Changing a minibinder against a bacterial pyridoxamine 5'-phosphate oxidase family protein

The binder covered a mixed surface on its target, a bacterial pyridoxamine 5'-phosphate oxidase family protein. Helices, strands and loops all contributed to this surface, which had aromatic and aliphatic patches bordered by charged side chains. Every structure here, and every gain, loss or tie, was a computational estimate rather than a measurement.

Target sequence: MAAALEQKVVELLNDVNSVKVLATTDKEGNPHVTFKNSIRAREDGYIQYWELIETSGTNKNMVNSIWFHKQVAINVYADGVSYQIKGIPYKAIISGKEFEEAYKQVRERFEDGDLSTVWLIEPLQITEETFQKRKTQEEEQHPILKHLDRLLEKE

Starting binder, 88 residues: GKKLKIRRFRIKLKIEPGEPIVVSGVLEIDGEIVFAMGPIKTKEDVDEELIEDVKKAIEILEEFEDNPKVREILEKLKEALEFLEELL

Modelled complex:
Amino acid sequence: MAAALEQKVVELLNDVNSVKVLATTDKEGNPHVTFKNSIRAREDGYIQYWELIETSGTNKNMVNSIWFHKQVAINVYADGVSYQIKGIPYKAIISGKEFEEAYKQVRERFEDGDLSTVWLIEPLQITEETFQKRKTQEEEQHPILKHLDRLLEKE
Amino acid sequence: GKKLKIRRFRIKLKIEPGEPIVVSGVLEIDGEIVFAMGPIKTKEDVDEELIEDVKKAIEILEEFEDNPKVREILEKLKEALEFLEELL
């Protein structure tokens, strides 16, 4: 089921200084992870990135994933705040006005630039991965773990 | 005349699950992009707009058919158009 991106997550995705990582799996289910600096949130609610290298492991995995409805994951991080966004490849934009405009932008940024695909990813599940938040949640949900050292003090 | 530049024109018409159908390329006339298409990923990527773009690419290339390499691309691209139209 699709999940809506809260404004704070949209802002983090669209922050030019955030670190953005895309995790995919190959046909055998083995993981692949790489930085994708072009990851951003769209106004229509999808997440997009530019695949510049048609033969990349990421692109091979994205094609496999859209065919077989496999999930991918994005982690976005800035200023101590982190989110994991699980999603599914939704659409490969490979022609038409939007693709041509993206292609021209890539060519302007890189003298001999090339664009294989504008990938759209449908967000499915968003989880805050910020360390302090997870630590607090553990203490609230499993308080007995804090009491064990007090029960066994003899030395 | 016009200067045609062909960039990465690839055609491989085979439907295999998990693999792209390859109809992709870029054409430039006098430094301006007049056609750009990435590799088709799934059958659902094929719509009327994509078909019209392929037809446009054929029309552009026909102006340069004196070149044997362009004729080879044209033959394959016309075959691709028929294949893609059946997917529509």

A script chose the changes. Each mutant was built on the best design so far, called the baseline, and compared with it. Changes always refer to binder residues.

Mutant 1. When E19->M, G38->V and K41->M were introduced, predicted binding weakened sharply. All three sat in binder loops. E19 had formed a salt bridge with target K27, and G38 a backbone hydrogen bond with target I94. K41 had lain against target V63, A92, T117 and W119, with hydrogen bonds to W67 and T117. The mutant could not be placed reliably on the target, and the loss could not be assigned to any one change.

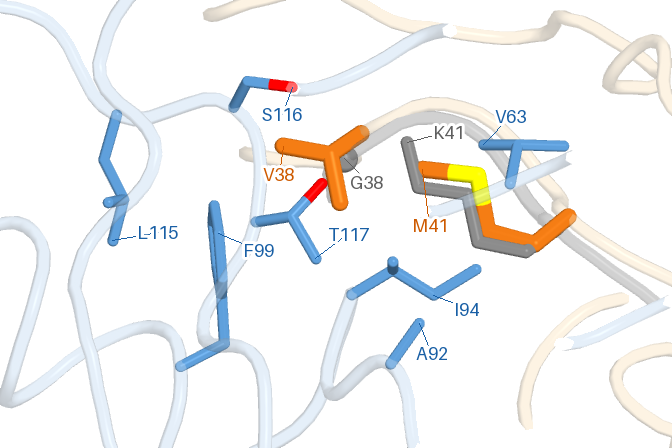
K41->M and G38->V near target V63, A92, I94 and T117, with old side chains in gray, new ones in orange and target residues in blue. Only one of the repeated predictions is pictured each time, with dashes for its possible hydrogen bonds; the text goes by what most predictions agree on, which may be fewer bonds.

Mutant 2. Against the baseline, the E19->I, P39->K, K41->Y mutant lost heavily on predicted affinity. Binder P39 had rested on target E54 and S116. Lysine removed its rigid ring, tyrosine put a bulky group at position 41, and isoleucine could not pair with target K27. Any of these might have mattered, but no dependable binding arrangement emerged to distinguish them.

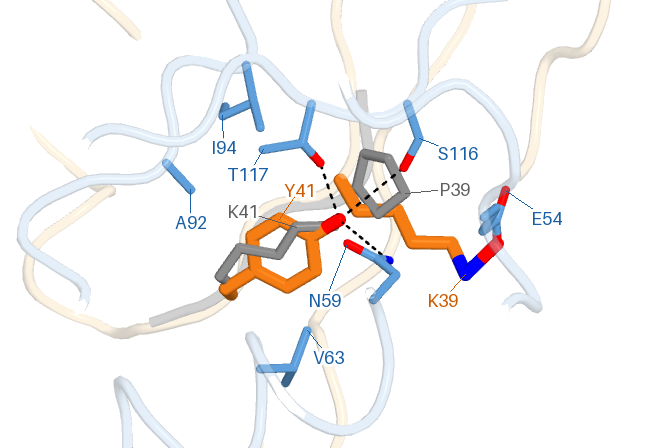
K41->Y and P39->K with target E54, V63, A92, S116 and T117.

Mutant 3. The entry for P17->N was a regression in predicted binding. This binder loop proline had packed against target W67, and with asparagine the binder's position became uncertain. Proline both stiffens a loop and offers a nonpolar ring to aromatic neighbors, so a more flexible, polar residue may have given up both advantages.

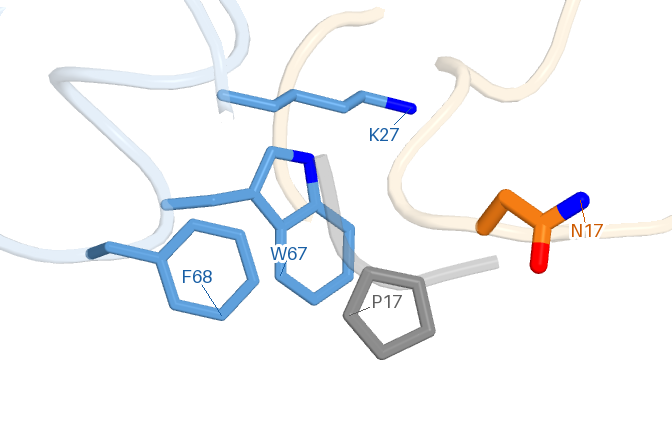
P17->N, with the mutant laid onto the earlier design's pose, beside target K27, W67 and F68.

Mutant 4. Once E16->I and G18->M were in the sequence, predicted affinity was about the same. Both loop residues had only grazed the target. I16 made no lasting contact, while M18 packed against target N64 and F68. Elsewhere, binder R7 lost its hydrogen bonds to the backbone of target D112 and G113, and E19 lost its salt bridge with target K27. These losses may have offset the new packing.

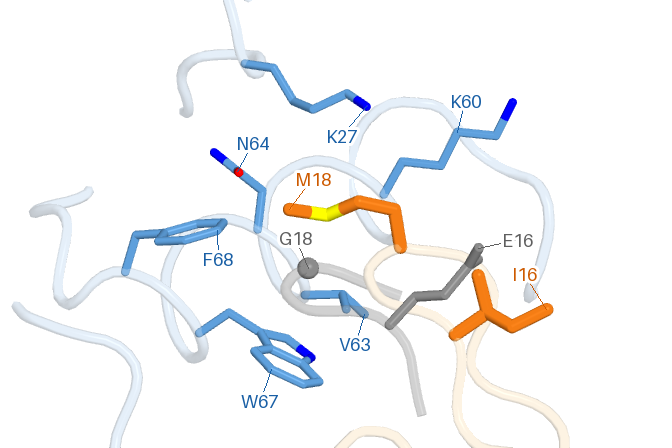
G18->M and E16->I with target K27, N64, W67 and F68.

Mutant 5. When P20->K and M37->L were introduced, predicted binding weakened. Binder P20, in a loop, had only brushed target V63, while M37, in the third strand, had leaned on target S95. The modelled complex was unreliable. Lost loop rigidity or a poor fit of the branched leucine was possible, but neither was tested alone.

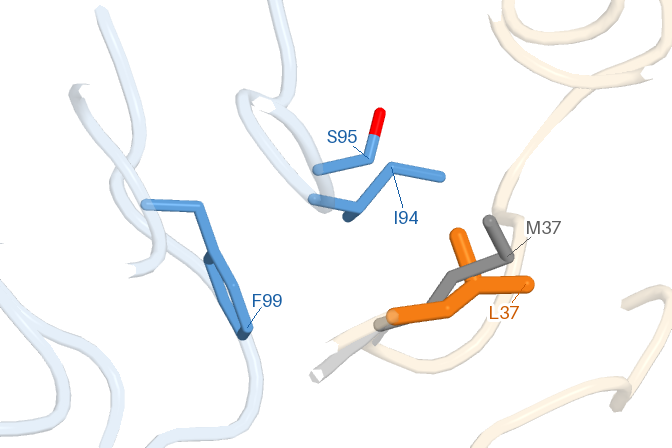
M37->L with target I94, S95 and F99.

Mutant 6. Against the baseline, the R8->Y, M37->N mutant lost on predicted affinity. Binder R8, in the first strand, had formed salt bridges with target E54 and D114, which neutral tyrosine could not do. Asparagine also shortened the side chain facing target S95. Losing the charge beside an acidic patch was a plausible cause, though the changes came together and the mutant found no convincing placement.

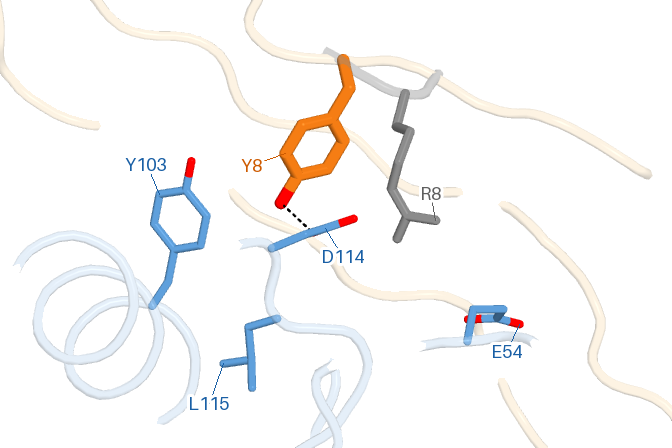
R8->Y with target E54, Y103, D114 and L115.

Mutant 7. The entry for G18->K showed essentially no difference in predicted binding. Glycine had skimmed the target around W67 and F68, whereas lysine brought a positive charge close to target K27. Binder R8 gained a hydrogen bond to the backbone of target D112 as R7 lost its bonds to D112 and G113. Binder K41 also replaced R10 in a salt bridge with target E54. The rearrangement brought no net benefit.

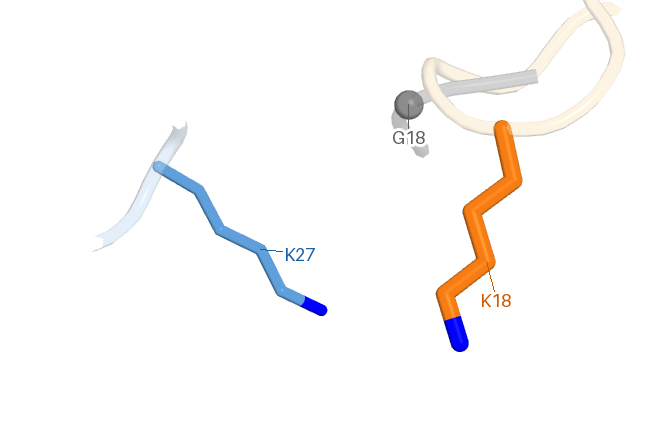
G18->K beside target K27, with the old binder laid onto the new pose.

Mutant 8. Once E16->K was in the sequence, predicted affinity was higher, and this mutant became the baseline. Like the glutamate before it, the loop lysine made only glancing contact with target W67. Binder K41 took over from R10 in pairing with target E54, but that swap had also occurred in mutant 7 without a gain. The contacts therefore did not explain the improvement.

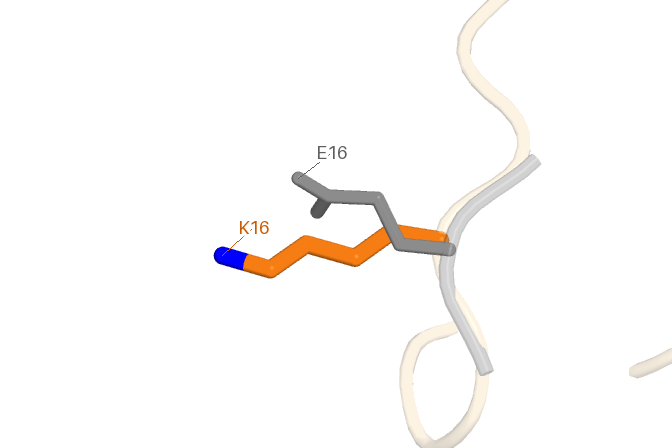
E16->K, with no target residue close enough to be drawn.

Mutant 9. When G38->Y, K41->H and D45->W were introduced, predicted binding weakened greatly. Binder G38 had bonded to the backbone of target I94, K41 had reached target E54 and the patch around V63 and W119, and D45 had just touched target A92. Three ring-bearing side chains in one loop region may have crowded the interface, but no trustworthy complex was obtained to show it.

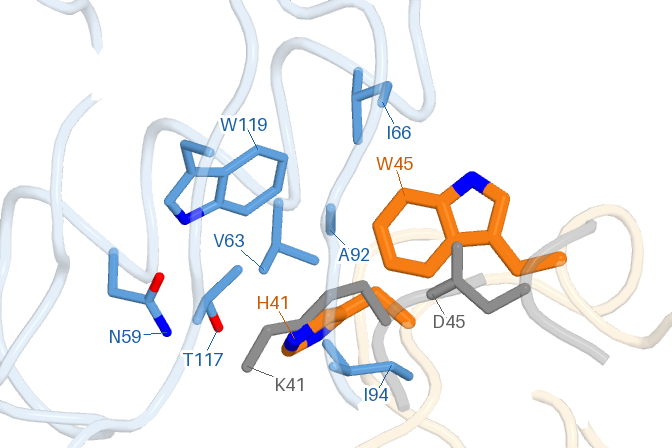
K41->H and D45->W with target V63, I66, A92, T117 and W119.

Mutant 10. Against the baseline, the K41->M, L50->M mutant won on predicted affinity, and both changes were carried forward. Binder M41 gave up lysine's bonds to target E54, S116 and T117. It packed against target V63, I66, A92 and W119 and kept its backbone hydrogen bond to W67. Methionine plausibly suited this nonpolar pocket because it has similar reach without a charge to bury. Meanwhile, binder R10 regained its salt bridge with target E54 and S24 hydrogen-bonded to it, while R7 lost a bond to the backbone of target D112. Position 50, in the first helix, stayed at the fringe of target I94 and S95, so its share was unknown. The result also suggested that K41->M had not been the main problem in mutant 1.

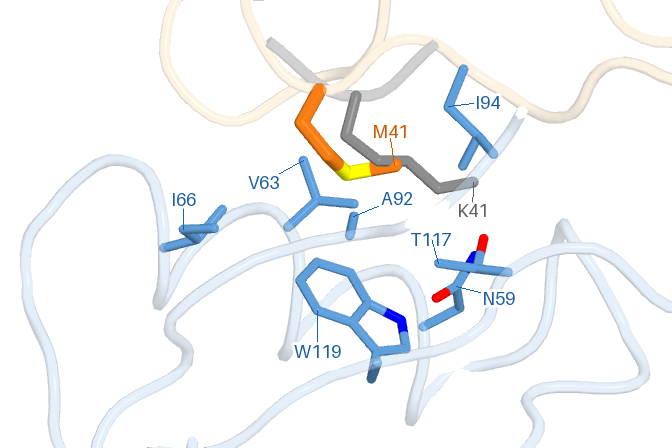
K41->M with target V63, I66, A92, T117 and W119.

Mutant 11. The entry for P39->R with M50->Y was a large regression in predicted binding. Binder P39 had packed against target E54, and M50 had lightly touched target I94 and S95. Arginine might have been expected to pair with E54, yet the binder had no reliable placement. As in mutant 2, the loop may have needed proline's shape, although the larger tyrosine could also have been responsible.

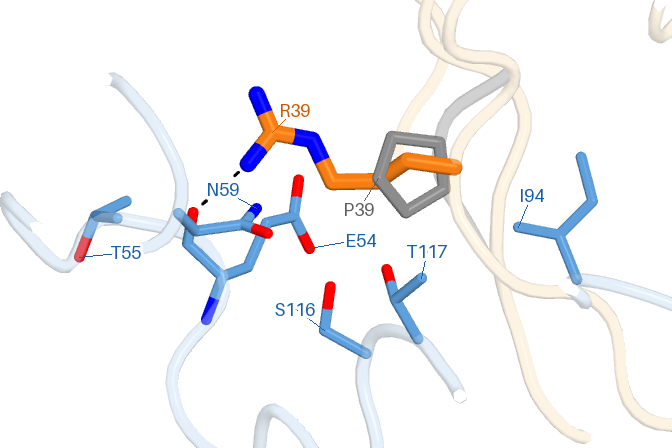
P39->R with target E54, N59, I94 and S116.

Mutant 12. Once E19->D, P20->L and E49->H were in the sequence, predicted affinity was much lower. Binder loop residues E19 and P20 had grazed target V63, with E19 also near W67, and the helical E49 had grazed target G96. None of the replacements held a steady contact, though binder R8 gained a salt bridge with target E54. Such faint lost contacts hardly explained the drop. An altered loop shape was one possibility.

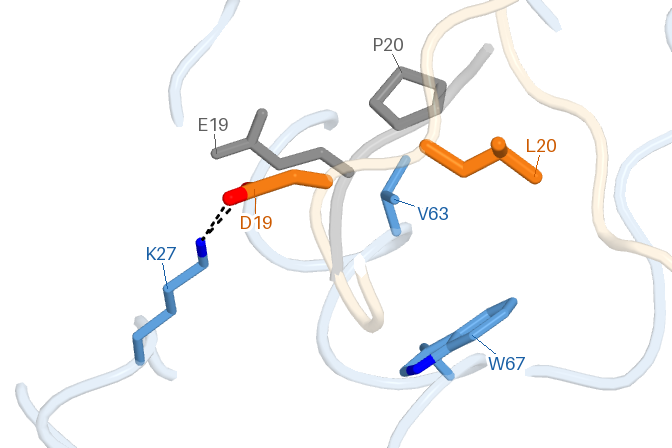
E19->D and P20->L with target K27, V63 and W67.

Mutant 13. When G38->L was introduced alone, predicted binding weakened sharply, and the binder's placement became uncertain. Glycine had let the binder backbone hydrogen-bond to that of target I94. A side chain probably obstructed this close approach or disfavored the required backbone shape. That reading also fitted mutants 1 and 9, which carried valine and tyrosine here.

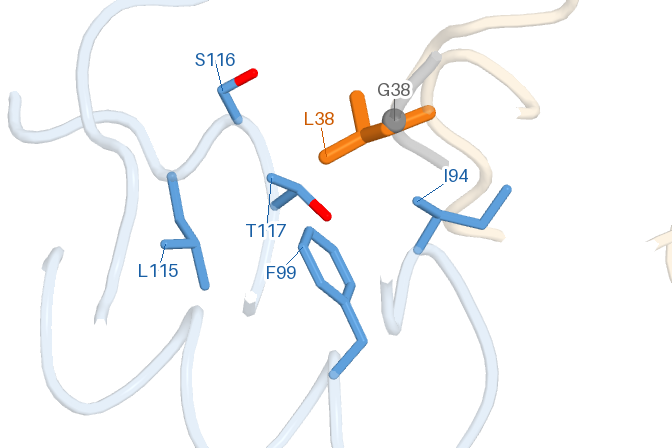
G38->L with target I94, F99, L115 and S116.

Mutant 14. Against the baseline, the A36->V, M37->Q, D45->Y mutant won on predicted affinity, and all three changes were kept. In the binder's third strand, A36 had touched only target F99, while the larger valine also reached E100 and Y103. Q37 traded methionine's packing on target S95 for light contact with I94, S95 and F99. D45 had made no lasting contact, but tyrosine packed against target A92 and hydrogen-bonded to its backbone. Better filling at positions 36 and 45 was a reasonable explanation, though no change was isolated.

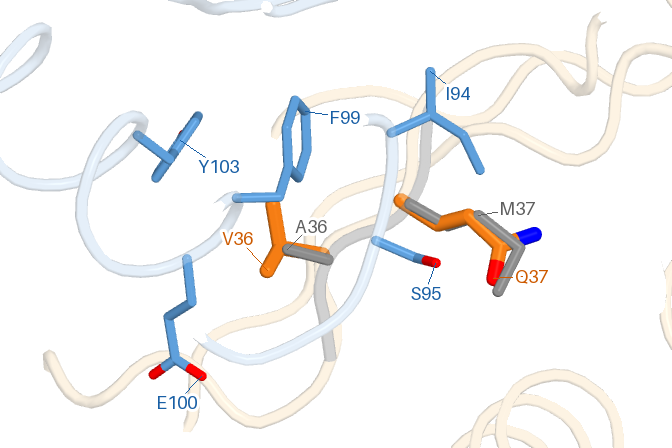
A36->V and M37->Q with target I94, S95, F99, E100 and Y103.

Mutant 15. The entry for P17->D, E28->F and M50->Y was a large regression in predicted binding. Binder P17 had packed against target W67 and F68, E28 in the second strand had formed a salt bridge with target R107, and M50 had sat near target I94 and S95. The mutant gave no credible complex. A charge beside aromatic rings, the lost ion pair and added bulk at position 50 were all possible causes.

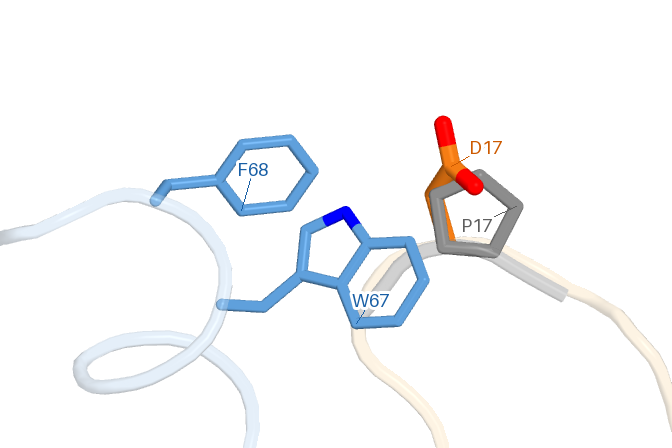
P17->D with target W67 and F68.

The best design was mutant 14, which carried E16->K, A36->V, M37->Q, K41->M, D45->Y and L50->M. It was predicted to bind far better than the starting binder, and its interface was modelled with confidence.

Final binder: GKKLKIRRFRIKLKIKPGEPIVVSGVLEIDGEIVFVQGPIMTKEYVDEEMIEDVKKAIEILEEFEDNPKVREILEKLKEALEFLEELL

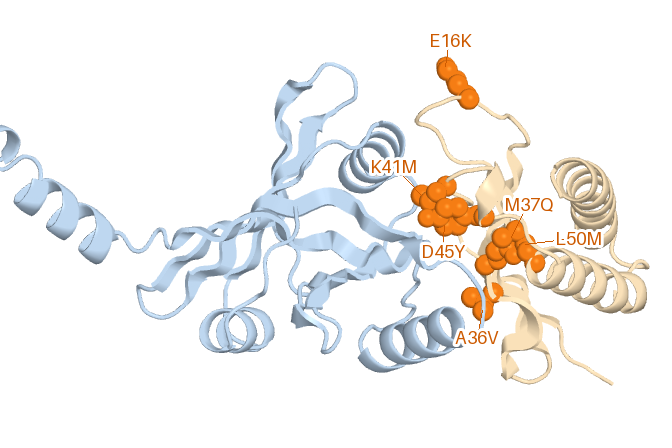
The whole final complex, with the target in pale blue, the binder in pale orange and side chains that differ from the start as orange spheres.

Overall, the predictions favored keeping binder G38 against the backbone of target I94 and P17 against target W67 and F68, the two preferences supported by single changes. The best design also placed a flexible nonpolar M41 against target V63, A92 and W119, and a hydrogen-bonding aromatic Y45 on target A92. Its aliphatic V26, I33 and V36 covered the target helix around Y103. Matching charges completed the interface: binder R7 with target D112, R8 with D114 and E54, R10 with E54, and E28 with R107. Lysine was favored at binder position 16 for reasons that remained unclear.

The predictions argued against adding a side chain at binder position 38 or putting a polar residue at 17. With less certainty, since these changes came in combinations, they also disfavored replacing R8, E19, P20, E28 or P39, placing a ring at position 41, or using tyrosine at position 50.